Researcher: The target is a DinB-like domain-containing protein from Planctomycetia.

Target sequence: MHTITARQAAIDAVVFSRQLYDVALKGFPADKLATQPPNLPNHALWTIGHLATTYAFFRSVLDGQSTTVPDSYNALFGPGSKPSATPSTYPPLAELIAHLNRTHAELLRVLREMPEADLTKPPAVEFPFSPTRLAAMHMLAWHDGWHQGQLSLTRVALGLPGILSNLNA

Starting minibinder: SFFETDFSKEFDKFYKKSGGDISKLIDFVFKYAKDNNFDPGPLSPYVNSYPPEELKSMLSKETPKQLRLKFAVLILF

A model of the two together, with the target as the first chain:
Amino acid sequence: MHTITARQAAIDAVVFSRQLYDVALKGFPADKLATQPPNLPNHALWTIGHLATTYAFFRSVLDGQSTTVPDSYNALFGPGSKPSATPSTYPPLAELIAHLNRTHAELLRVLREMPEADLTKPPAVEFPFSPTRLAAMHMLAWHDGWHQGQLSLTRVALGLPGILSNLNA
Amino acid sequence: SFFETDFSKEFDKFYKKSGGDISKLIDFVFKYAKDNNFDPGPLSPYVNSYPPEELKSMLSKETPKQLRLKFAVLILF
């Protein structure tokens, strides 16, 4: 029987929660990346930028320091931002993916390396619902799943296969 | 700041207007999400996870700034 530390459980959640976005984006038509279907709240480009911006912020929950992203990202992708249907509003997808990967990796680095005693402290910046830094990581993993669900619905509304139907197509 | 938005201004105005009534604040936040096409999905499970009087008791202990941040996370995040 293996035991898993609370640190490792949080790492595993953050690693797992990220995984379906690569599948969701593979072969995605370029002309639909900024298309928001009726009755859905966002689109693919916004989602990737939002997750990158969110990972950058969630590092600050662990150690008080946000990972740097371009200055425009909070307005384009932060909480309460409204997706634009104009693709030229956004950085290219390749840039967004690079920031997604970099901010996610930096978050994981800090989570792996921070002192054990700090993991059970309150968030290092003001953030509700999470009594500890570890608890905030599970909320982040849930947040990833939330947006993956929205993106899967967006794909179906655009006439694309859902994320899970696309795995072996 | 990351969670400071147009919602913050509208919430503060309604907080003053409603006298901080928790039930009215929750109704306002649902309406704001609907009117601005935000997904209120996280808000509904949060509200429905507590008996109404327990939720009111919990939220009545919070400052307007804490409530604003909490609701911003639930509807804008």
């Amino acid at each position: 029987m293996h035991t898993i530390t609370a640190r490792q459980a949080a790492i595993d959640a953050v690693v797992f929660s990220r995984q379906l976005y690569d599948v969701a984006l593979k072969g995605f038509p370029a002309d639909k990346l900024a298309t928001q279907p009726p009755n859905l709240p966002n689109h693919a480009l916004w989602t990737i930028g939002h997750l990158a911006t969110t990972y950058a912020f969630f590092r600050s929950v662990l150690d008080g320091q946000s990972t740097t992203v371009p200055d425009s990202y909070n307005a384009l992708f932060g909480p309460g931002s409204k997706p634009s249907a104009t693709p030229s509003t956004y950085p290219p997808l390749a840039e967004l993916i690079a920031h997604l990967n970099r901010t996610h990796a930096e978050l994981l680095r800090v989570l792996r390396e921070m002192p054990e005693a700090d993991l059970t402290k309150p968030p290092a910046v003001e953030f509700p619902f999470s009594p500890t830094r570890l608890a905030a990581m599970h909320m982040l993993a849930w947040h990833d799943g939330w947006h993956q669900g929205q993106l899967s619905l967006t794909r179906v509304a655009l006439g694309l296969p859902g994320i899970l139907s696309n795995l072996n197509a | 700041s990351f969670f400071e938005t147009d919602f913050s201004k509208e919430f503060d105005k309604f907080y003053k207007k409603s006298g901080g009534d928790i039930s009215k604040l929750i109704d306002f936040v649902f309406k704001y999400a609907k009117d601005n096409n935000f997904d209120p999905g996280p808000l509904s499970p949060y509200v429905n996870s507590y008996p109404p009087e327990e939720l009111k008791s919990m939220l009545s202990k919070e400052t307007p700034k804490q409530l604003r941040l909490k609701f911003a996370v639930l509807i804008l995040f």

All structures and outcomes here are model predictions, untested by experiment. What does the binder mutation Asn36Tyr, in helix 2, do?

Modeller: Computed binding goes down. Like the asparagine, the tyrosine hydrogen-bonds to target Lys82 and rests against it. Farther away, binder Tyr46 and Val73 lose contact with target Phe129 and Pro128, respectively, so the larger ring may shift how the binder sits.

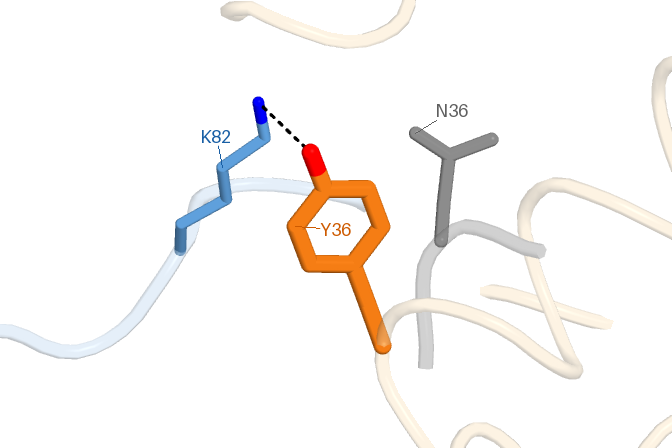
Asn36Tyr beside target Lys82, with the old side chain gray, the new one orange and the target blue. Only one of the repeated predictions is pictured each time, with dashes for its possible hydrogen bonds; the text goes by what most predictions agree on, which may be fewer bonds.

Researcher: What about Leu69Asn, in binder helix 5?

Modeller: It brings computed binding down. Leucine lies against target Glu126 and Pro128, whereas asparagine keeps only Pro128. A short polar side chain probably covers this target loop less well than a hydrophobic one.

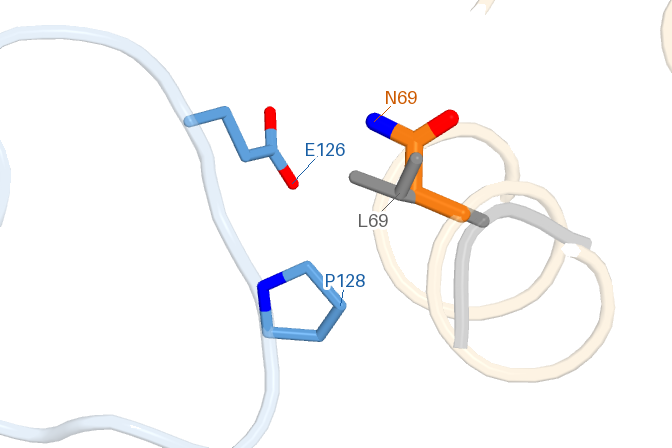
Leu69Asn with target Glu126 and Pro128.

Researcher: And Phe38Arg, in the binder loop after helix 2?

Modeller: Computed binding stays about level, and the parent is retained. The ring's contacts with target Gly80 and Lys82 give way to a hydrogen bond with the backbone of target Ser81, while binder Asp39 loses its bond to target Gln150. The gains and losses may cancel.

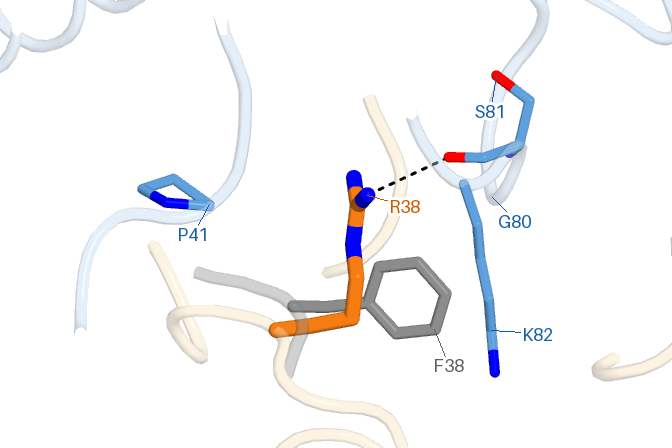
Phe38Arg among target Pro41, Gly80, Ser81 and Lys82.

Researcher: Suppose the binder takes Phe3Val, in its opening loop, together with Gly41Phe in helix 3.

Modeller: Computed binding goes down sharply, and the mutant has no reliable placement. In the parent, Phe3 nestles against target Phe57, Pro79 and Phe127, and Gly41 just grazes target Trp146. Valine may underfill the first site, or phenylalanine may crowd the second; the effects cannot be separated.

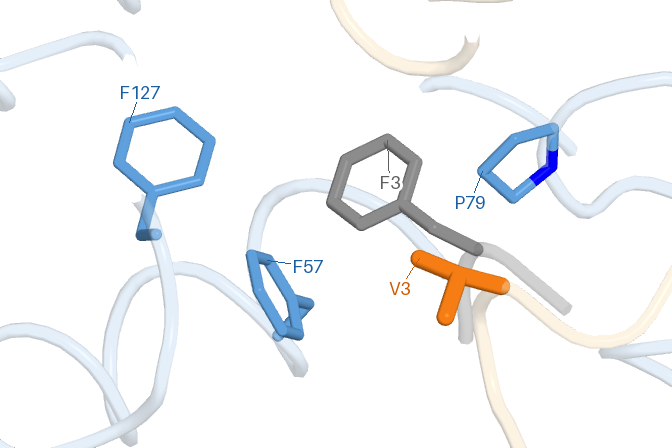
Phe3Val with target Phe57, Pro79 and Phe127.

Researcher: How does the binder fare with Phe2Tyr in the opening loop and Val29Ala in helix 2?

Modeller: Computed binding goes up, and this mutant becomes the parent. Tyrosine preserves the ring's contacts with target Thr53, Phe57 and Pro79 and adds hydrogen bonds to target Thr53 and Thr54. Binder position 29 has no lasting target contact before or after. The new hydroxyl is a plausible cause, though neither mutation is tested alone.

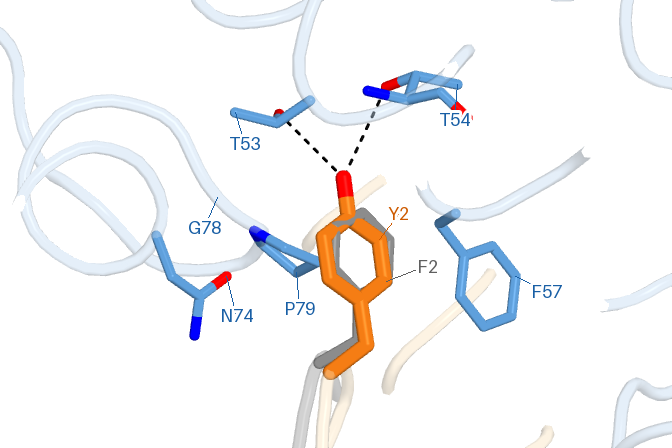
Phe2Tyr near target Thr53, Thr54, Phe57 and Pro79.

Researcher: What happens with Val73Lys, in binder helix 5?

Modeller: Computed binding goes a long way down, with no trustworthy bound arrangement. Valine sits against target Pro128 and Phe129, a nonpolar surface that would probably accommodate a long, charged side chain poorly.

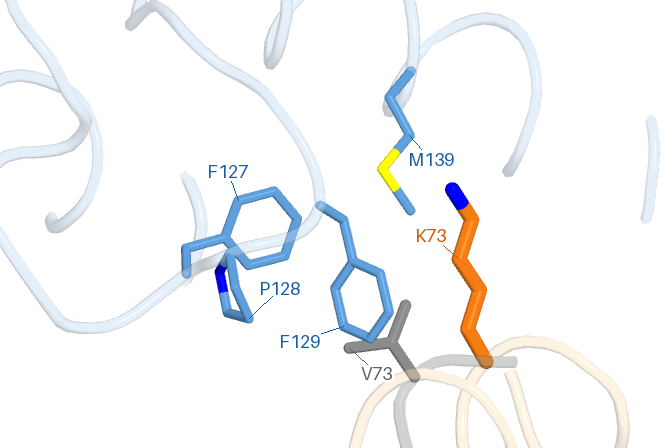
Val73Lys with target Phe127, Pro128, Phe129 and Met139.

Researcher: And Phe3Tyr, in the binder's opening loop?

Modeller: That sends computed binding steeply down, and the mutant cannot be placed with confidence. Phe3's target partners, Phe57, Pro79 and Phe127, are all nonpolar. I infer that a hydroxyl finds no room or no bonding partner here, whereas at binder position 2 it has threonines within reach.

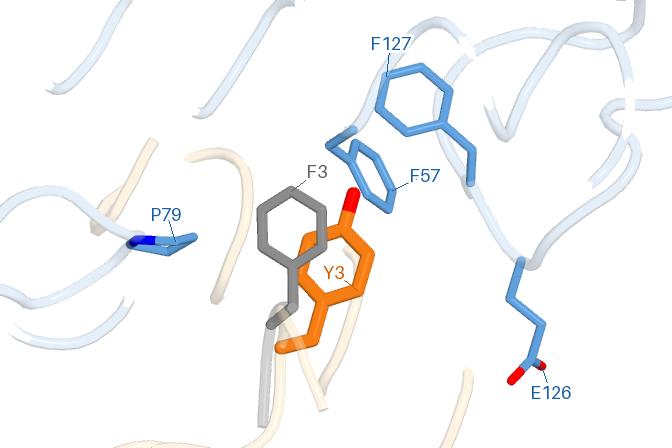
Phe3Tyr among target Phe57, Pro79, Glu126 and Phe127.

Researcher: What does Pro45Ala do in binder helix 3?

Modeller: Computed binding goes up, so Ala45 joins the parent. Neither residue steadily touches the target. Elsewhere, hydrogen bonds form from binder Asp39 to target Trp146 and between the backbones of binder Leu76 and target Gly80, while binder Tyr2 loses its bonds to target Thr54. Alanine supplies the backbone NH that proline lacks, which may help the helix settle.

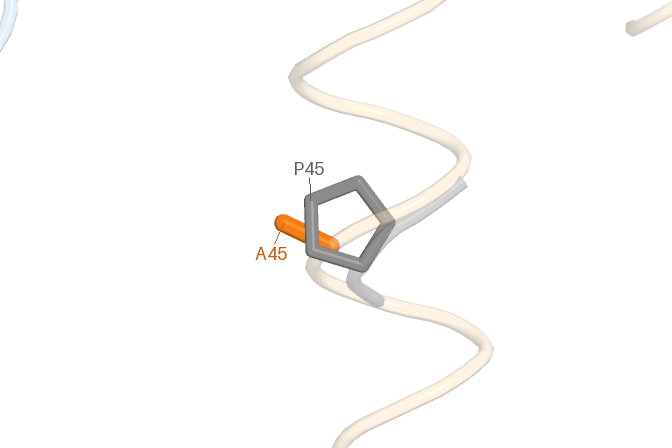
Pro45Ala, with no target residue near enough to draw.

Researcher: How about Phe77Tyr, at the binder's C-terminus?

Modeller: Computed binding goes down heavily. The residue's backbone still hydrogen-bonds to target His50, His143 and His147, and its ring still meets target Phe58 and His143, but it trades target Thr54 for Met139 and Trp142. Binder Leu76 also loses its backbone bond to target Gly80. This largely hydrophobic pocket seems ill suited to the extra hydroxyl.

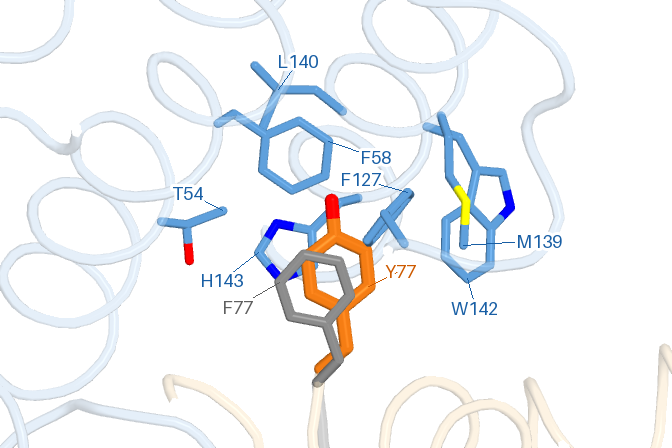
Phe77Tyr with target Thr54, Phe58, Met139, Trp142 and His143.

Researcher: What if both ends of the binder change, with Tyr2Lys and Phe77Tyr?

Modeller: Computed binding goes far down, and no dependable pose emerges. Phe77Tyr alone is already damaging but keeps a pose, which suggests that lysine does further harm. It removes the ring that lies against target Phe57 and Pro79, along with the hydroxyl that can bond to target Thr53.

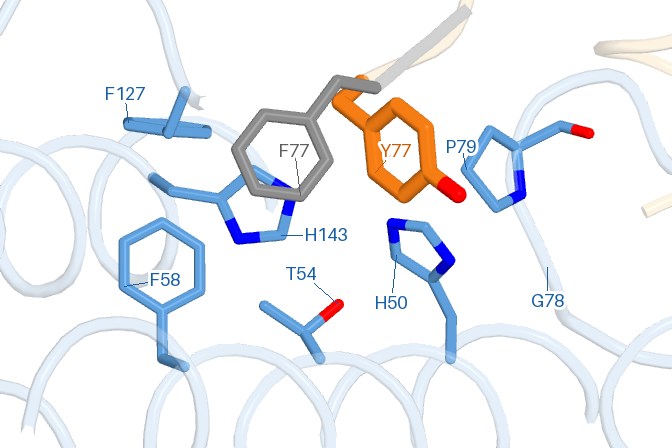
Phe77Tyr in the double mutant, laid onto the parent's pose near target His50, Thr54, Phe58 and His143.

Researcher: And the binder mutation Tyr2Ser by itself?

Modeller: It drives computed binding sharply down and leaves the binder's placement uncertain. Serine has a hydroxyl, but is probably too short to bond to target Thr53 while covering Phe57 and Pro79 as tyrosine does.

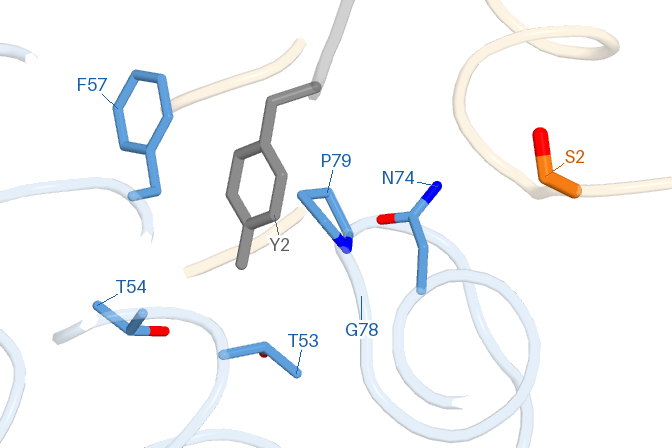
Tyr2Ser laid onto the parent's pose beside target Thr53, Thr54, Phe57 and Pro79.

Researcher: What comes of Asn36Gln with Phe38Leu, around the end of binder helix 2?

Modeller: Computed binding holds roughly steady, so neither is carried forward. Glutamine keeps asparagine's interactions with target Lys82 and adds a hydrogen bond from its own backbone. Leucine only brushes target Pro41 and Gly80, where phenylalanine rests on Gly80. Both may be tolerated, or one may offset the other.

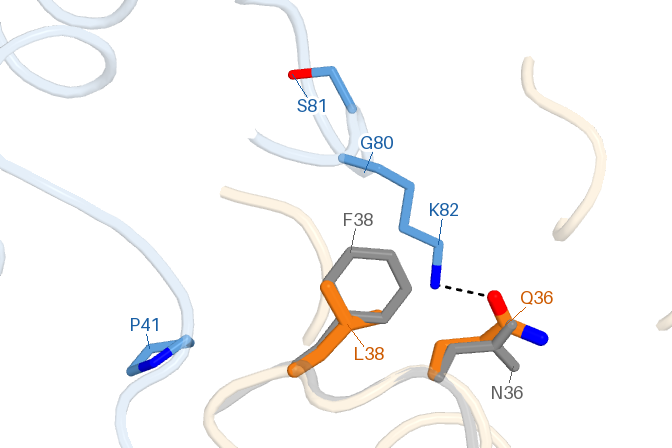
Asn36Gln and Phe38Leu with target Pro41, Gly80, Ser81 and Lys82.

Researcher: What about Pro40Ala, in the binder loop before helix 3?

Modeller: With this one computed binding goes up, making it the new parent. Neither proline nor alanine has a persistent target contact, so the contacts do not explain the gain. The loop may simply benefit from a less constrained backbone.

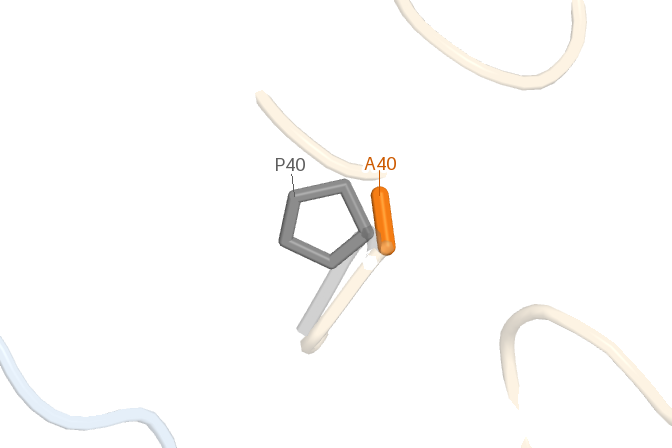
Pro40Ala, with no target residue close enough to show.

Researcher: How does the binder's C-terminus respond to Phe77Val?

Modeller: Computed binding goes down by a wide margin. Valine touches only target His143, losing the contacts with target Thr54 and Phe58 and the backbone hydrogen bonds to the target histidines. The phenyl ring probably both fills the pocket and positions the chain end for those bonds.

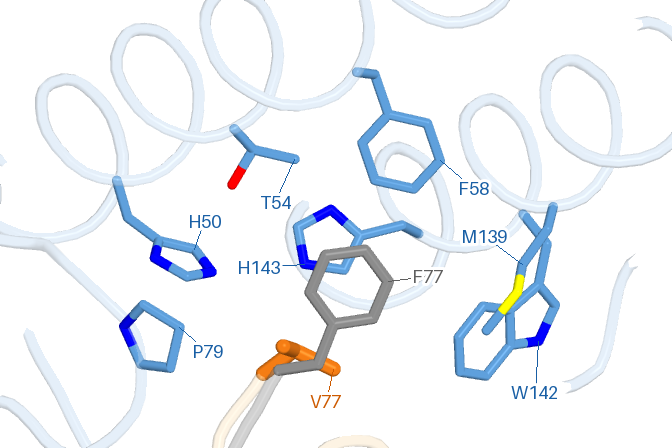
Phe77Val near target His50, Thr54, Phe58 and His143.

Researcher: And Phe38Leu in the binder loop, paired with Leu76Asn in helix 5?

Modeller: Together they pull computed binding far down. Leu38 gives up the ring's contacts with target Gly80 and Lys82. Asn76 still touches target Pro79 and Gly80, even gaining a backbone bond to Gly80, but binder Tyr2 switches its hydrogen bonding from target Thr53 to Thr54. Since Phe38Leu is tolerated alongside Asn36Gln, losing Leu76's hydrophobic surface is the likelier cause, though no mutant isolates it.

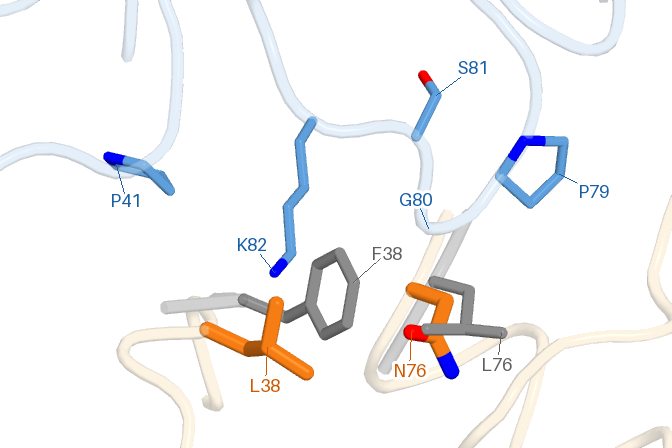
Leu76Asn and Phe38Leu with target Pro41, Pro79, Gly80 and Lys82.

Researcher: What does Tyr2Asp do in the binder's opening loop?

Modeller: Computed binding goes down steeply, without a credible pose. Aspartate would put a small charged group where tyrosine covers target Phe57 and Pro79. As with serine and lysine, the missing ring is the probable problem.

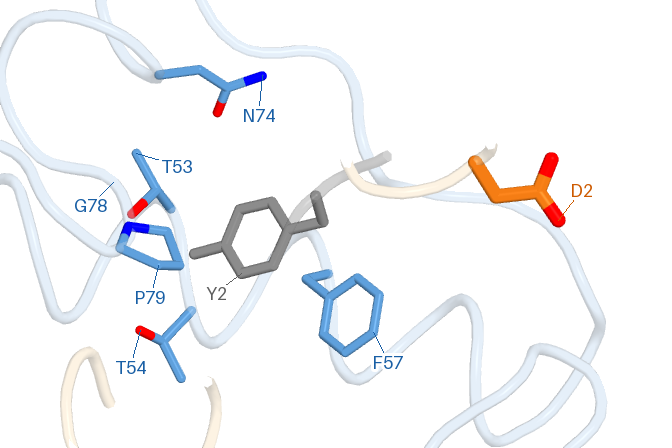
Tyr2Asp laid onto the parent's pose near target Thr53, Thr54, Phe57 and Pro79.

Researcher: And Thr5Leu, in the same loop?

Modeller: Computed binding goes down a great deal. Leucine makes fuller contact with target Pro79, which threonine only skims, but binder Tyr2 loses its bonds to target Thr53 and binder Tyr46 leaves target Phe129. The added bulk may displace more useful interactions.

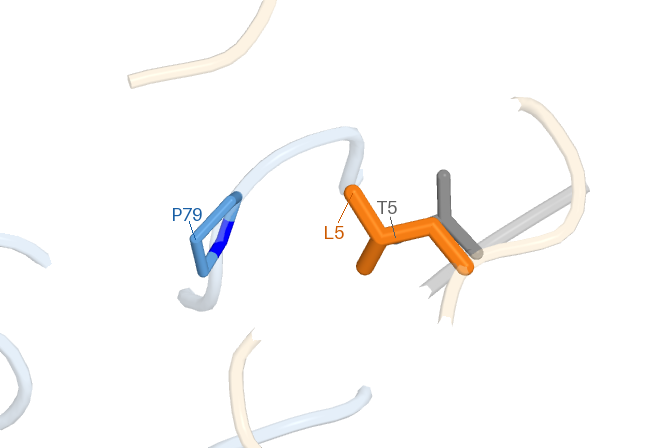
Thr5Leu beside target Pro79.

Researcher: What happens with Asn36Lys, in binder helix 2?

Modeller: Computed binding goes down. Asparagine's side-chain bond and packing with target Lys82 are replaced by a backbone bond, and the two lysines may repel each other. Tyrosine also does worse here, so the position seems to prefer a neutral amide.

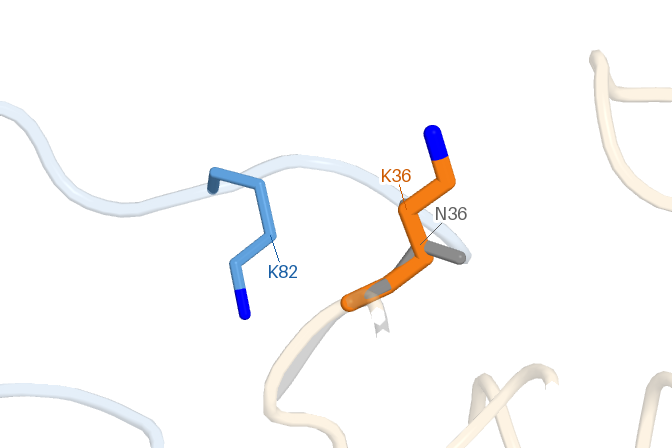
Asn36Lys beside target Lys82.

Researcher: Which design is best overall?

Modeller: The one carrying Phe2Tyr, Val29Ala, Pro40Ala and Pro45Ala. Its computed binding is far above that of the starting design, and its interface is confidently predicted.

Final sequence: SYFETDFSKEFDKFYKKSGGDISKLIDFAFKYAKDNNFDAGPLSAYVNSYPPEELKSMLSKETPKQLRLKFAVLILF

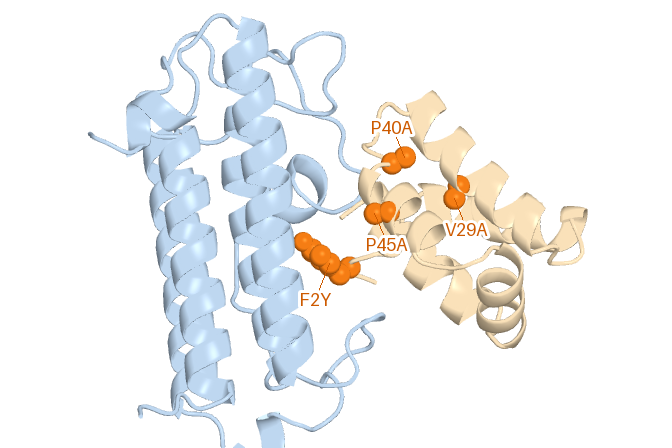
The final complex, with the target pale blue, the binder pale orange and the side chains that differ from the start as orange spheres.

Researcher: So what does this target want from a binder?

Modeller: The predictions favor aromatic anchors at both ends of the binder. Position 2 calls for a ring against target Phe57 and Pro79, with tyrosine also bonding to target Thr53. Positions 3 and 77 prefer phenylalanine: the first meets target Phe57, Pro79 and Phe127, and the second sits by target Phe58 while its backbone bonds to target His50, His143 and His147.

They also favor hydrophobic side chains at binder positions 69 and 73, against the target loop around Pro128, and probably at 76, against target Pro79. A neutral amide suits binder position 36, position 38 is more forgiving, and alanine does better than proline at 40 and 45. Binder Asp39 and Pro42 engage target Trp146, and binder Tyr46, Lys70 and Leu74 meet target Phe129, but no mutant probes them.

The predictions argue against removing the binder's anchor rings, adding a hydroxyl at 3 or 77, placing lysine at 36 or 73, or enlarging position 5 to leucine.